# Substitutions in a minibinder for a Brachybacterium GIY-YIG nuclease family protein

Target, a GIY-YIG nuclease family protein from Brachybacterium: MSRRHTHFVYRCLDTEGRVIYVGCTKDVAARMKQHGKTGIAEQTHRLRVTVHPSRDTALEVEREQIALHEPRLNRQIYLMDIASWPEAKLRERLQAELKRRPRVHFRGDANSAIRCLRREYARRFGPMTPTPGSKEQA

Starting minibinder: SEDEEIIREAEEIERNLDRMSLEEAEEALEKLARILASIPHSKKALRYRVADSMVKVGQRIGILRRERYGPGPFNRFVIDYNQ

Co-folded model of the target and the binder:
Amino acid sequence: MSRRHTHFVYRCLDTEGRVIYVGCTKDVAARMKQHGKTGIAEQTHRLRVTVHPSRDTALEVEREQIALHEPRLNRQIYLMDIASWPEAKLRERLQAELKRRPRVHFRGDANSAIRCLRREYARRFGPMTPTPGSKEQA
Amino acid sequence: SEDEEIIREAEEIERNLDRMSLEEAEEALEKLARILASIPHSKKALRYRVADSMVKVGQRIGILRRERYGPGPFNRFVIDYNQ
Repeated sequence: MSRRHTHFVYRCLDTEGRVIYVGCTKDVAARMKQHGKTGIAEQTHRLRVTVHPSRDTALEVEREQIALHEPRLNRQIYLMDIASWPEAKLRERLQAELKRRPRVHFRGDANSAIRCLRREYARRFGPMTPTPGSKEQA
Repeated sequence: SEDEEIIREAEEIERNLDRMSLEEAEEALEKLARILASIPHSKKALRYRVADSMVKVGQRIGILRRERYGPGPFNRFVIDYNQ
């Protein structure tokens, strides 16, 4: 059978069963080796995979799964319902994204994620105040 | 060594994968899962090597299930990495 058009949507789950990453690929084994370089594979306890007949179908499912699970390691923040997030969740996620190495190009990269989170935080809560534990002194 | 035997068995499964029936691939995945469960967690590289083989077998199973049953719940698989 030809694998030319077959695509996989995979969910990486942690030990508590939470979905921490969602991806779409033609080769899950190769993709998980790449994730070994970024630490995603090390945090993965269970891998759940679905098989799809085309790239477009798989991409739709991937987007749906990212929106549904809001995985902490995906950077496609624009797919997530961040308007519904509590202030603390927005703050925590923005801080986590700021610690990650930025990717330098198109929509959906780390810079795009940071901009989306900052814009939403400011819209709802005004300027972000420093976390209490980040102040060192008087 | 026992580690080398595990790797050779995983490699043989991978070599035969394209010729396996769905039932044979399902048996191979179960065998790899038992092998993974037997490897101490301290042997991380060996565990990842076996898990990599399990993903390859699972991909084949997913394709074969879709061919036999069409779209639906049968065209999916699960790999337990750190059991």

All structures here were computed, and every statement about binding is a prediction from a modeled interface, not a measurement.

## Helix 3 and outlying positions

The first mutant, Ile63Trp/Arg66Val, had far lower predicted affinity than the starting design. In the binder's helix 3, Ile63 had rested against target Arg3 and Phe8, and Arg66 against target Pro53. The mutant could not be placed reliably on the target. A bulky indole may have crowded the first site, or a short valine may have fallen short of the second, but the two effects could not be separated.

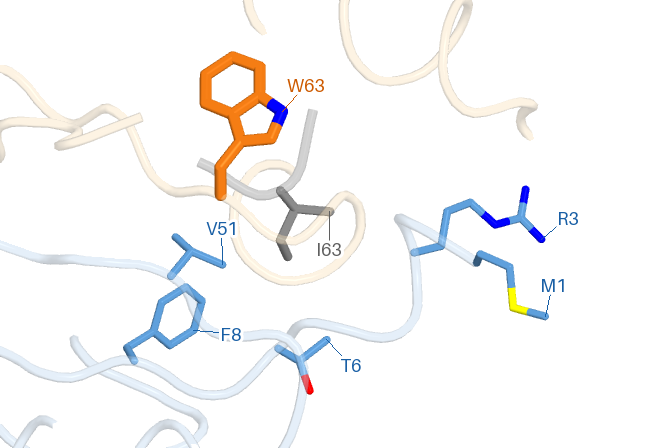
Ile63Trp near target Arg3, Thr6 and Phe8, with the old side chain in gray, the new one in orange and target residues in blue. The close-ups each come from a single predicted structure, whose polar contacts are dashed; the text goes by what most predictions agree on, which may be fewer bonds.

Lys31Tyr/Phe74His increased predicted affinity and became the parent sequence. Neither binder position, 31 in helix 2 or 74 in a loop, kept steady contact with the target before or after, and binder Gln83 stopped packing against target His45. The contacts did not explain the gain, and neither substitution could be credited alone.

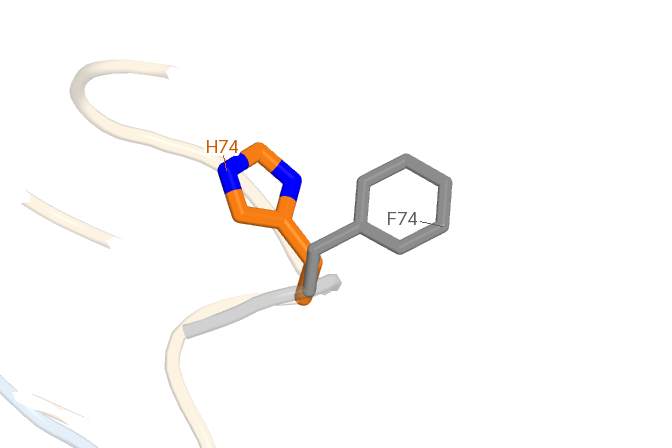
Phe74His on the binder, with no target residue near enough to be drawn.

## Aromatic residues and the loops beside the strand

Asn75Met/Tyr81Asn brought a large predicted loss. These loop positions flanked the binder's short strand. Asn75 had formed a backbone hydrogen bond with target Val51, while Tyr81 had formed one with target His45 and packed against target Met32, Thr44 and His45. No dependable binding geometry emerged for the mutant. Trading a broad ring for a small amide plausibly gave up that packing, although methionine may also have disturbed the other loop.

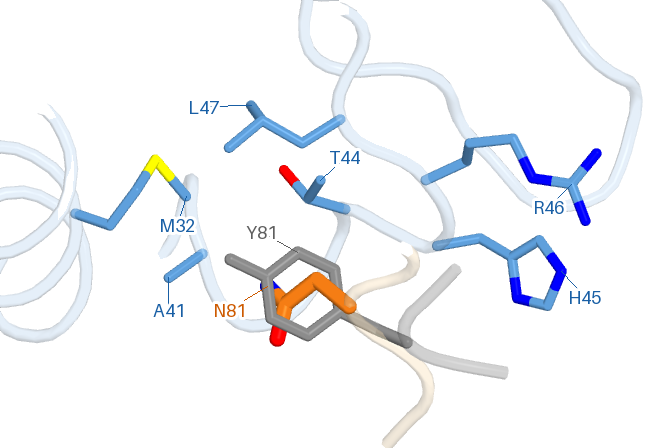
Tyr81Asn beside target Met32, Thr44, His45 and Leu47.

With Tyr48Phe, predicted affinity was essentially unchanged, and the parent sequence was kept. Tyr48, in the binder's helix 3, had only grazed target Ala41 and Glu42, and the phenylalanine settled against Ala41. The hydroxyl therefore seemed to contribute little, and closer packing by the ring brought no clear benefit.

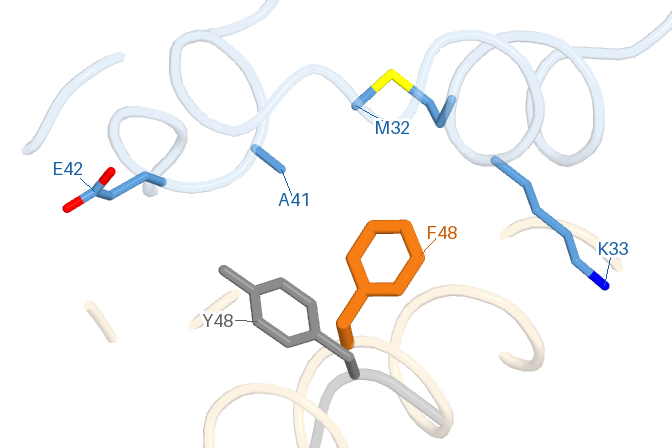
Tyr48Phe near target Ala41 and Glu42.

For Phe77Gln/Tyr81Phe, predicted affinity was much lower, and the binder's position became uncertain. Phe77, on the binder's strand, had packed against target Phe8 and Val49 while pairing its backbone with Val49. A polar glutamine was probably a poor partner for those hydrophobic side chains. Binder position 81 kept its ring, but a cost from losing its hydroxyl could not be excluded.

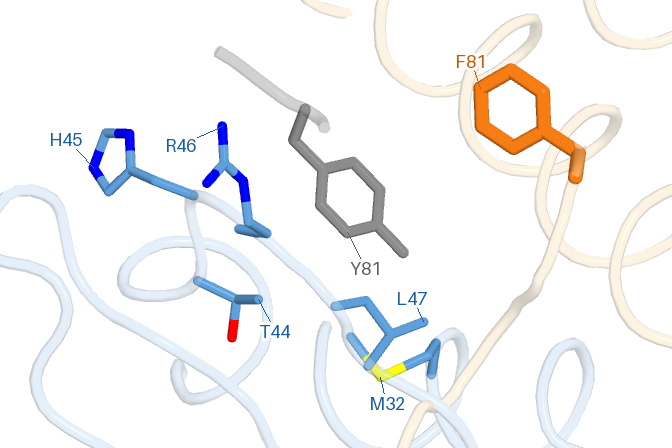
Tyr81Phe, overlaid on the parent pose, near target Met32, Thr44 and His45.

## The middle of helix 3 and the facing strand

The Gln59Phe/Phe77Met mutant showed a steep drop in predicted affinity and had no well-defined pose. Gln59, in the binder's helix 3, had packed against target Phe8 and Val28 and hydrogen-bonded to the backbone of target Val28 and Ala29. A phenylalanine side chain could not make those bonds. Methionine kept binder position 77 hydrophobic but replaced a rigid ring with a flexible chain, so either substitution could have been responsible.

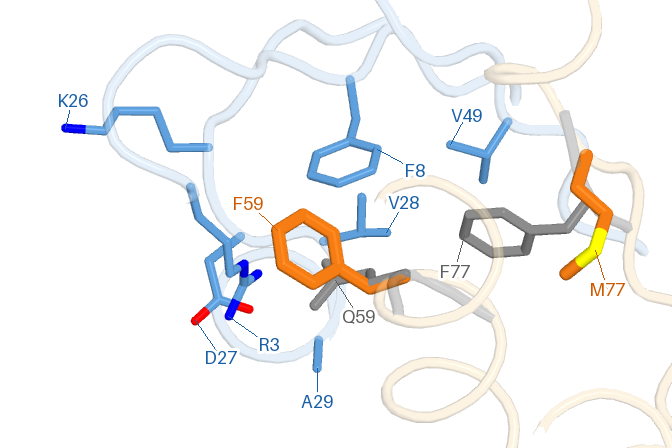
Gln59Phe/Phe77Met, overlaid on the parent pose, around target Phe8, Val28, Ala29 and Val49.

Lys56Trp/Gln59Glu also decreased predicted affinity sharply. Binder Lys56 had lain against target Ala29, close to the like charge of target Lys33. Removing that repulsion might have helped, yet the mutant could not be positioned with confidence. Tryptophan may have been too large there, and glutamate, though shaped like glutamine, put a negative charge near target Phe8 and Val28 and lacked the amide's ability to donate hydrogen bonds.

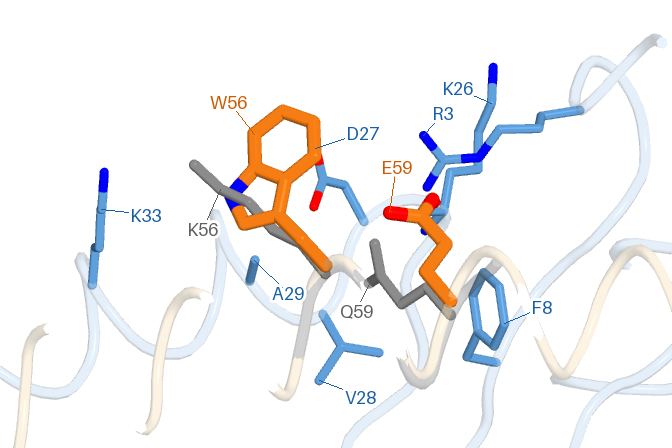
Lys56Trp/Gln59Glu, overlaid on the parent pose, near target Val28, Ala29 and Lys33.

Arg66Ile/Val78Met gave a predicted loss. Binder Arg66 had only brushed target Pro53 in the parent sequence, whereas the isoleucine packed against target Val51. On the binder's strand, Val78 had touched target Arg46 and Arg48, but the methionine retained only Arg48. Elsewhere, binder Tyr48 gained packing on target Ala41 and Glu42, and binder Ile63 lost target Arg3. Giving up a β-branched residue well suited to a strand may have mattered, though the contact changes pointed both ways.

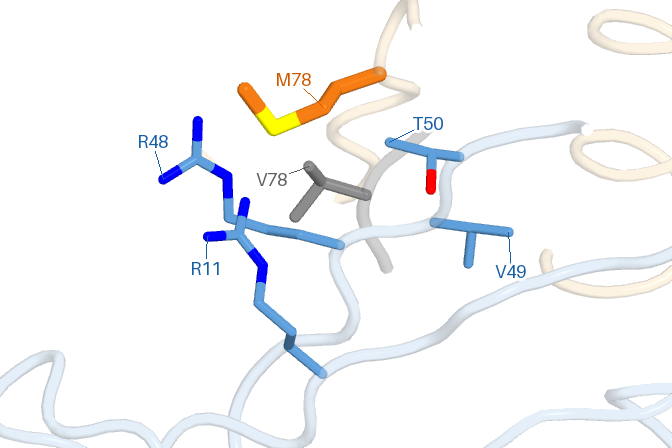
Val78Met near target Arg48, Val49 and Thr50, with the parent binder overlaid on the mutant's pose.

Val55Lys/Ile79Leu produced a large decrease in predicted affinity, with no trustworthy model of the complex. Val55, in the binder's helix 3, had sat against target Val28 and Ala29, a nonpolar patch likely to disfavor a long, charged lysine. Binder Ile79 had paired its backbone with target Leu47. Leucine could in principle keep that pairing, but it favors strands less than isoleucine does and may have added to the loss.

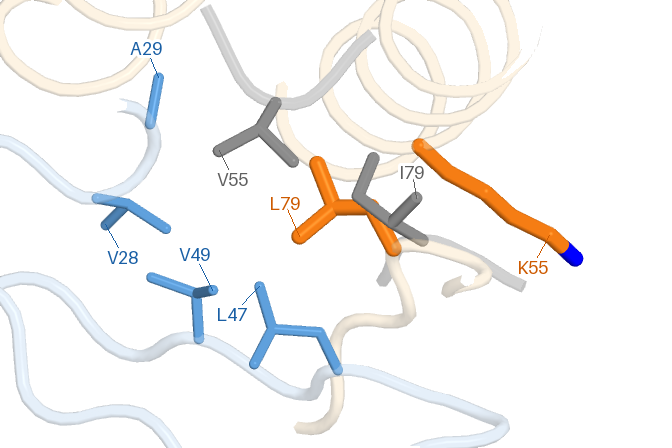
Val55Lys/Ile79Leu beside target Val28, Ala29, Leu47 and Val49.

The single substitution Ile63Met left predicted affinity about level and was not carried forward. Where the binder's isoleucine had packed against target Arg3 and Phe8, methionine made only light contact with target Thr6 and Phe8. The position evidently tolerated a flexible hydrophobic residue of similar size, even with looser packing.

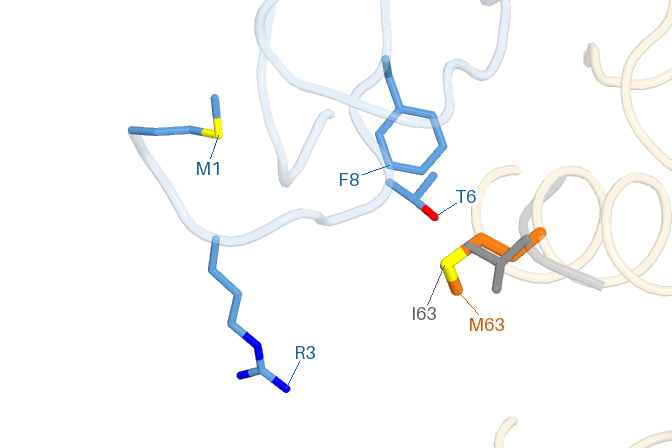
Ile63Met near target Arg3, Thr6 and Phe8.

## The C-terminal segment and its helical neighbors

With Asn82Ser, predicted affinity was lower. Asn82, in the binder's C-terminal loop, had made glancing contact with target His45, and the serine made equally faint contact with target Ala41 and Thr44. Because it was the only substitution, the result suggested a preference for the longer amide side chain, but these weak contacts did not show why.

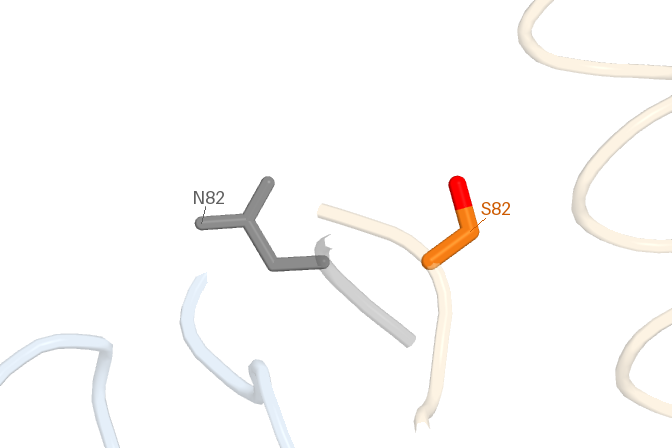
Asn82Ser, with the parent binder overlaid on the mutant's pose and no target residue near enough to be drawn.

Val55Ala/Arg60Glu led to a large predicted loss and left the binding mode unresolved. Alanine at binder position 55 would have filled less of the space against target Val28 and Ala29. Together with the earlier lysine mutant, this suggested a need for a medium-sized nonpolar residue, although neither substitution was tested alone. Binder Arg60 had no persistent target contact, so any effect of reversing its charge was hard to assign.

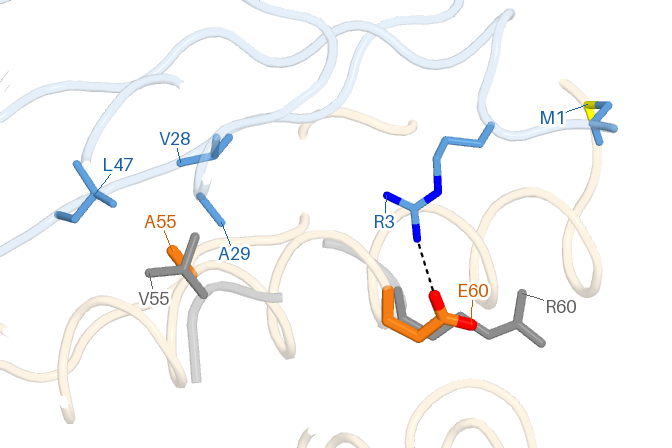
Val55Ala/Arg60Glu with target Arg3, Val28, Ala29 and Leu47.

In the Arg66Ile/Tyr81Glu mutant, predicted affinity fell greatly and no convincing pose was found. Isoleucine at binder position 66 had already appeared in a mutant that still docked, which directed suspicion toward position 81. There, glutamate replaced the ring that had covered target Met32, Thr44 and His45, and a carboxylate was probably ill suited to that partly nonpolar surface.

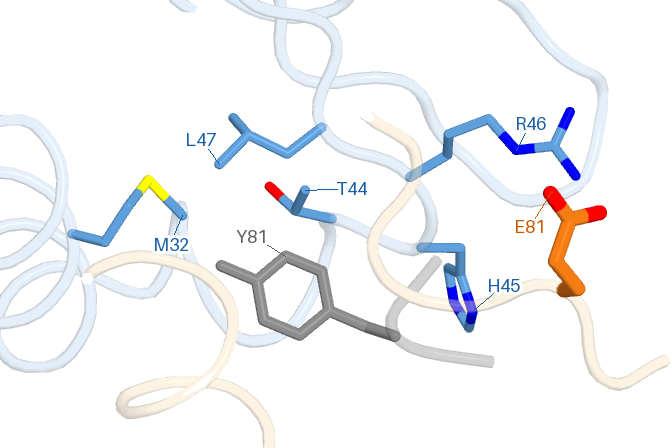
Tyr81Glu, overlaid on the parent pose, near target Met32, Thr44 and His45.

Arg66Ala/Ile79Pro likewise had much lower predicted affinity, with no reliable placement on the target. Alanine removed a binder side chain that had only skimmed target Pro53. Proline was the likelier cause: it lacks a backbone NH and fits poorly within a strand, so it could have disrupted the pairing between binder position 79 and target Leu47.

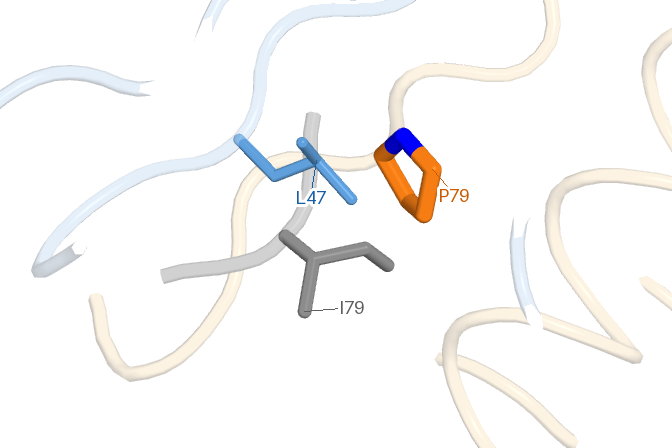
Ile79Pro, overlaid on the parent pose, beside target Leu47.

Phe77Tyr/Val78Ile caused a large decrease in predicted affinity, and the modeled complex became uncertain. Both substitutions on the binder's strand were conservative. Tyrosine added a hydroxyl to the ring facing target Phe8 and Val49, where it may have lacked room or a polar partner. Isoleucine added a methyl group beside target Arg46 and Arg48. The result suggested a close fit along the strand without identifying which addition was costly.

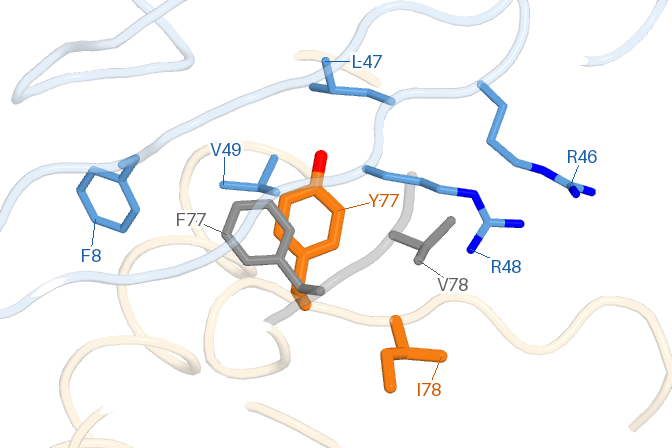
Phe77Tyr/Val78Ile, overlaid on the parent pose, along target Phe8, Arg46, Arg48 and Val49.

## Around target Val51 and His45

Arg66Tyr gave a predicted gain and became the new parent sequence. The binder's arginine had scarcely reached target Pro53, whereas the tyrosine packed against both target Val51 and Pro53, although binder Ile63 lost its contact with target Arg3. Aromatic rings often stack well on proline, and this one probably covered the small hydrophobic patch better than arginine had. The valine, isoleucine and alanine tried here had all come with second substitutions, so their own effects remained unknown.

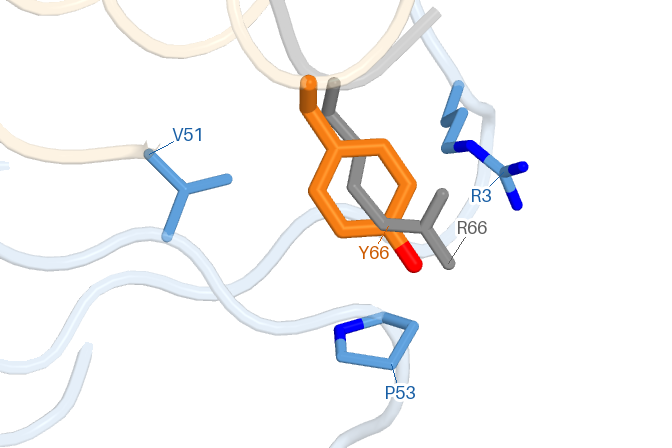
Arg66Tyr near target Val51 and Pro53.

For Asn75Val/Asn82Thr, predicted affinity was far lower than for this new parent sequence, and the mutant had no dependable pose. Binder Asn75 had packed against target Val51 and hydrogen-bonded to it through the backbone. Binder Asn82 had by now formed hydrogen bonds with target His45 and the backbone of target Glu42. Asparagine readily adopts loop conformations that β-branched residues resist, so either replacement may have distorted a loop beside the strand.

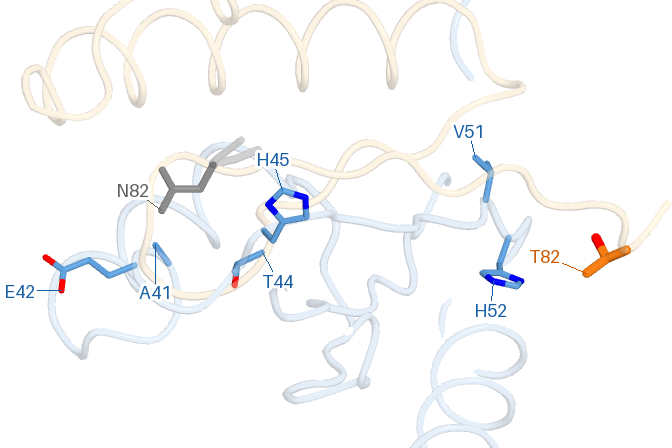
Asn82Thr, overlaid on the parent pose, near target Glu42, Thr44 and His45.

Arg76Gly increased predicted affinity and was carried forward. Arg76, in the loop just before the binder's strand, had packed against target Thr50, while glycine only grazed target Val49 and Thr50. Further along, binder Tyr81 gained packing on target His45 and lost it on target Ala41. Binder Asn82 gained packing and a side-chain hydrogen bond with His45, giving up their backbone pairing. Glycine's flexibility may have let the strand settle differently, or removing a positive charge near the target's arginine-bearing strand may have helped. The local contacts alone did not explain the gain.

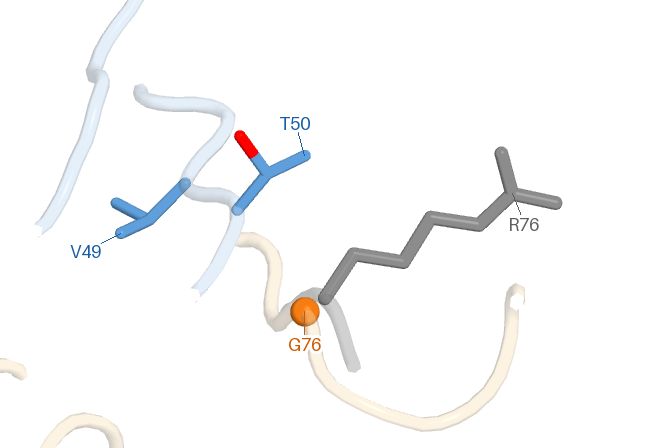
Arg76Gly beside target Val49 and Thr50.

## What the predictions favor for this target

The best design overall carried Lys31Tyr/Phe74His/Arg66Tyr/Arg76Gly. Its predicted affinity was far higher than that of the starting design, and its interface was modeled with confidence.

Final minibinder: SEDEEIIREAEEIERNLDRMSLEEAEEALEYLARILASIPHSKKALRYRVADSMVKVGQRIGILRYERYGPGPHNGFVIDYNQ

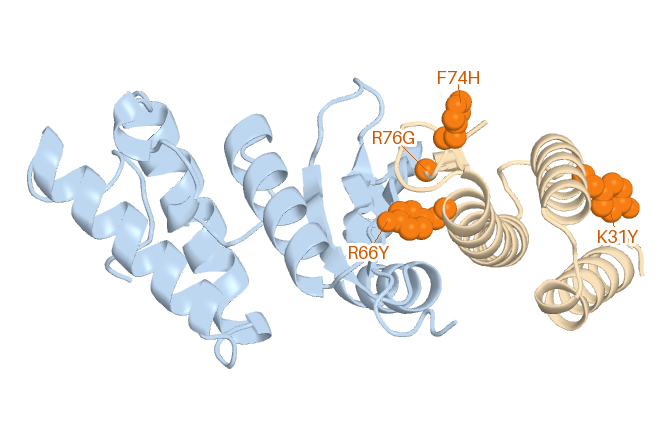
The final complex, with the target in pale blue, the binder in pale orange and side chains that differ from the start as orange spheres.

The predictions favored a binder that paired a short strand with the target and laid a helix alongside it. Binder Phe77, Ile79 and Tyr81 made backbone hydrogen bonds with target Val49, Leu47 and His45, respectively, and packed against those residues. Binder Val78 lay against target Arg46 and Arg48, and binder Asp80 formed a salt bridge with Arg46. This segment fared best with phenylalanine at 77, β-branched residues at 78 and 79, tyrosine at 81, and loops carrying glycine at 76 and asparagine at 75 and 82.

On the binder's helix 3, the models favored a compact hydrophobic residue at 55 against target Val28 and Ala29, and a glutamine at 59 to bond with their backbone. Position 63 accepted isoleucine or methionine near target Phe8, and position 66 benefited from tyrosine over target Val51 and Pro53. Binder Asp52 and Glu67 formed salt bridges with target Lys33 and Arg3, respectively, though neither was varied.

The predictions argued against proline in the binder's strand, charged residues at 55, 59 or 81, tryptophan at 56 or 63, and even small changes to Phe77. Those warnings came from paired substitutions and so remained inferences. The clearest single-substitution evidence was for tyrosine at 66, glycine at 76 and asparagine rather than serine at 82.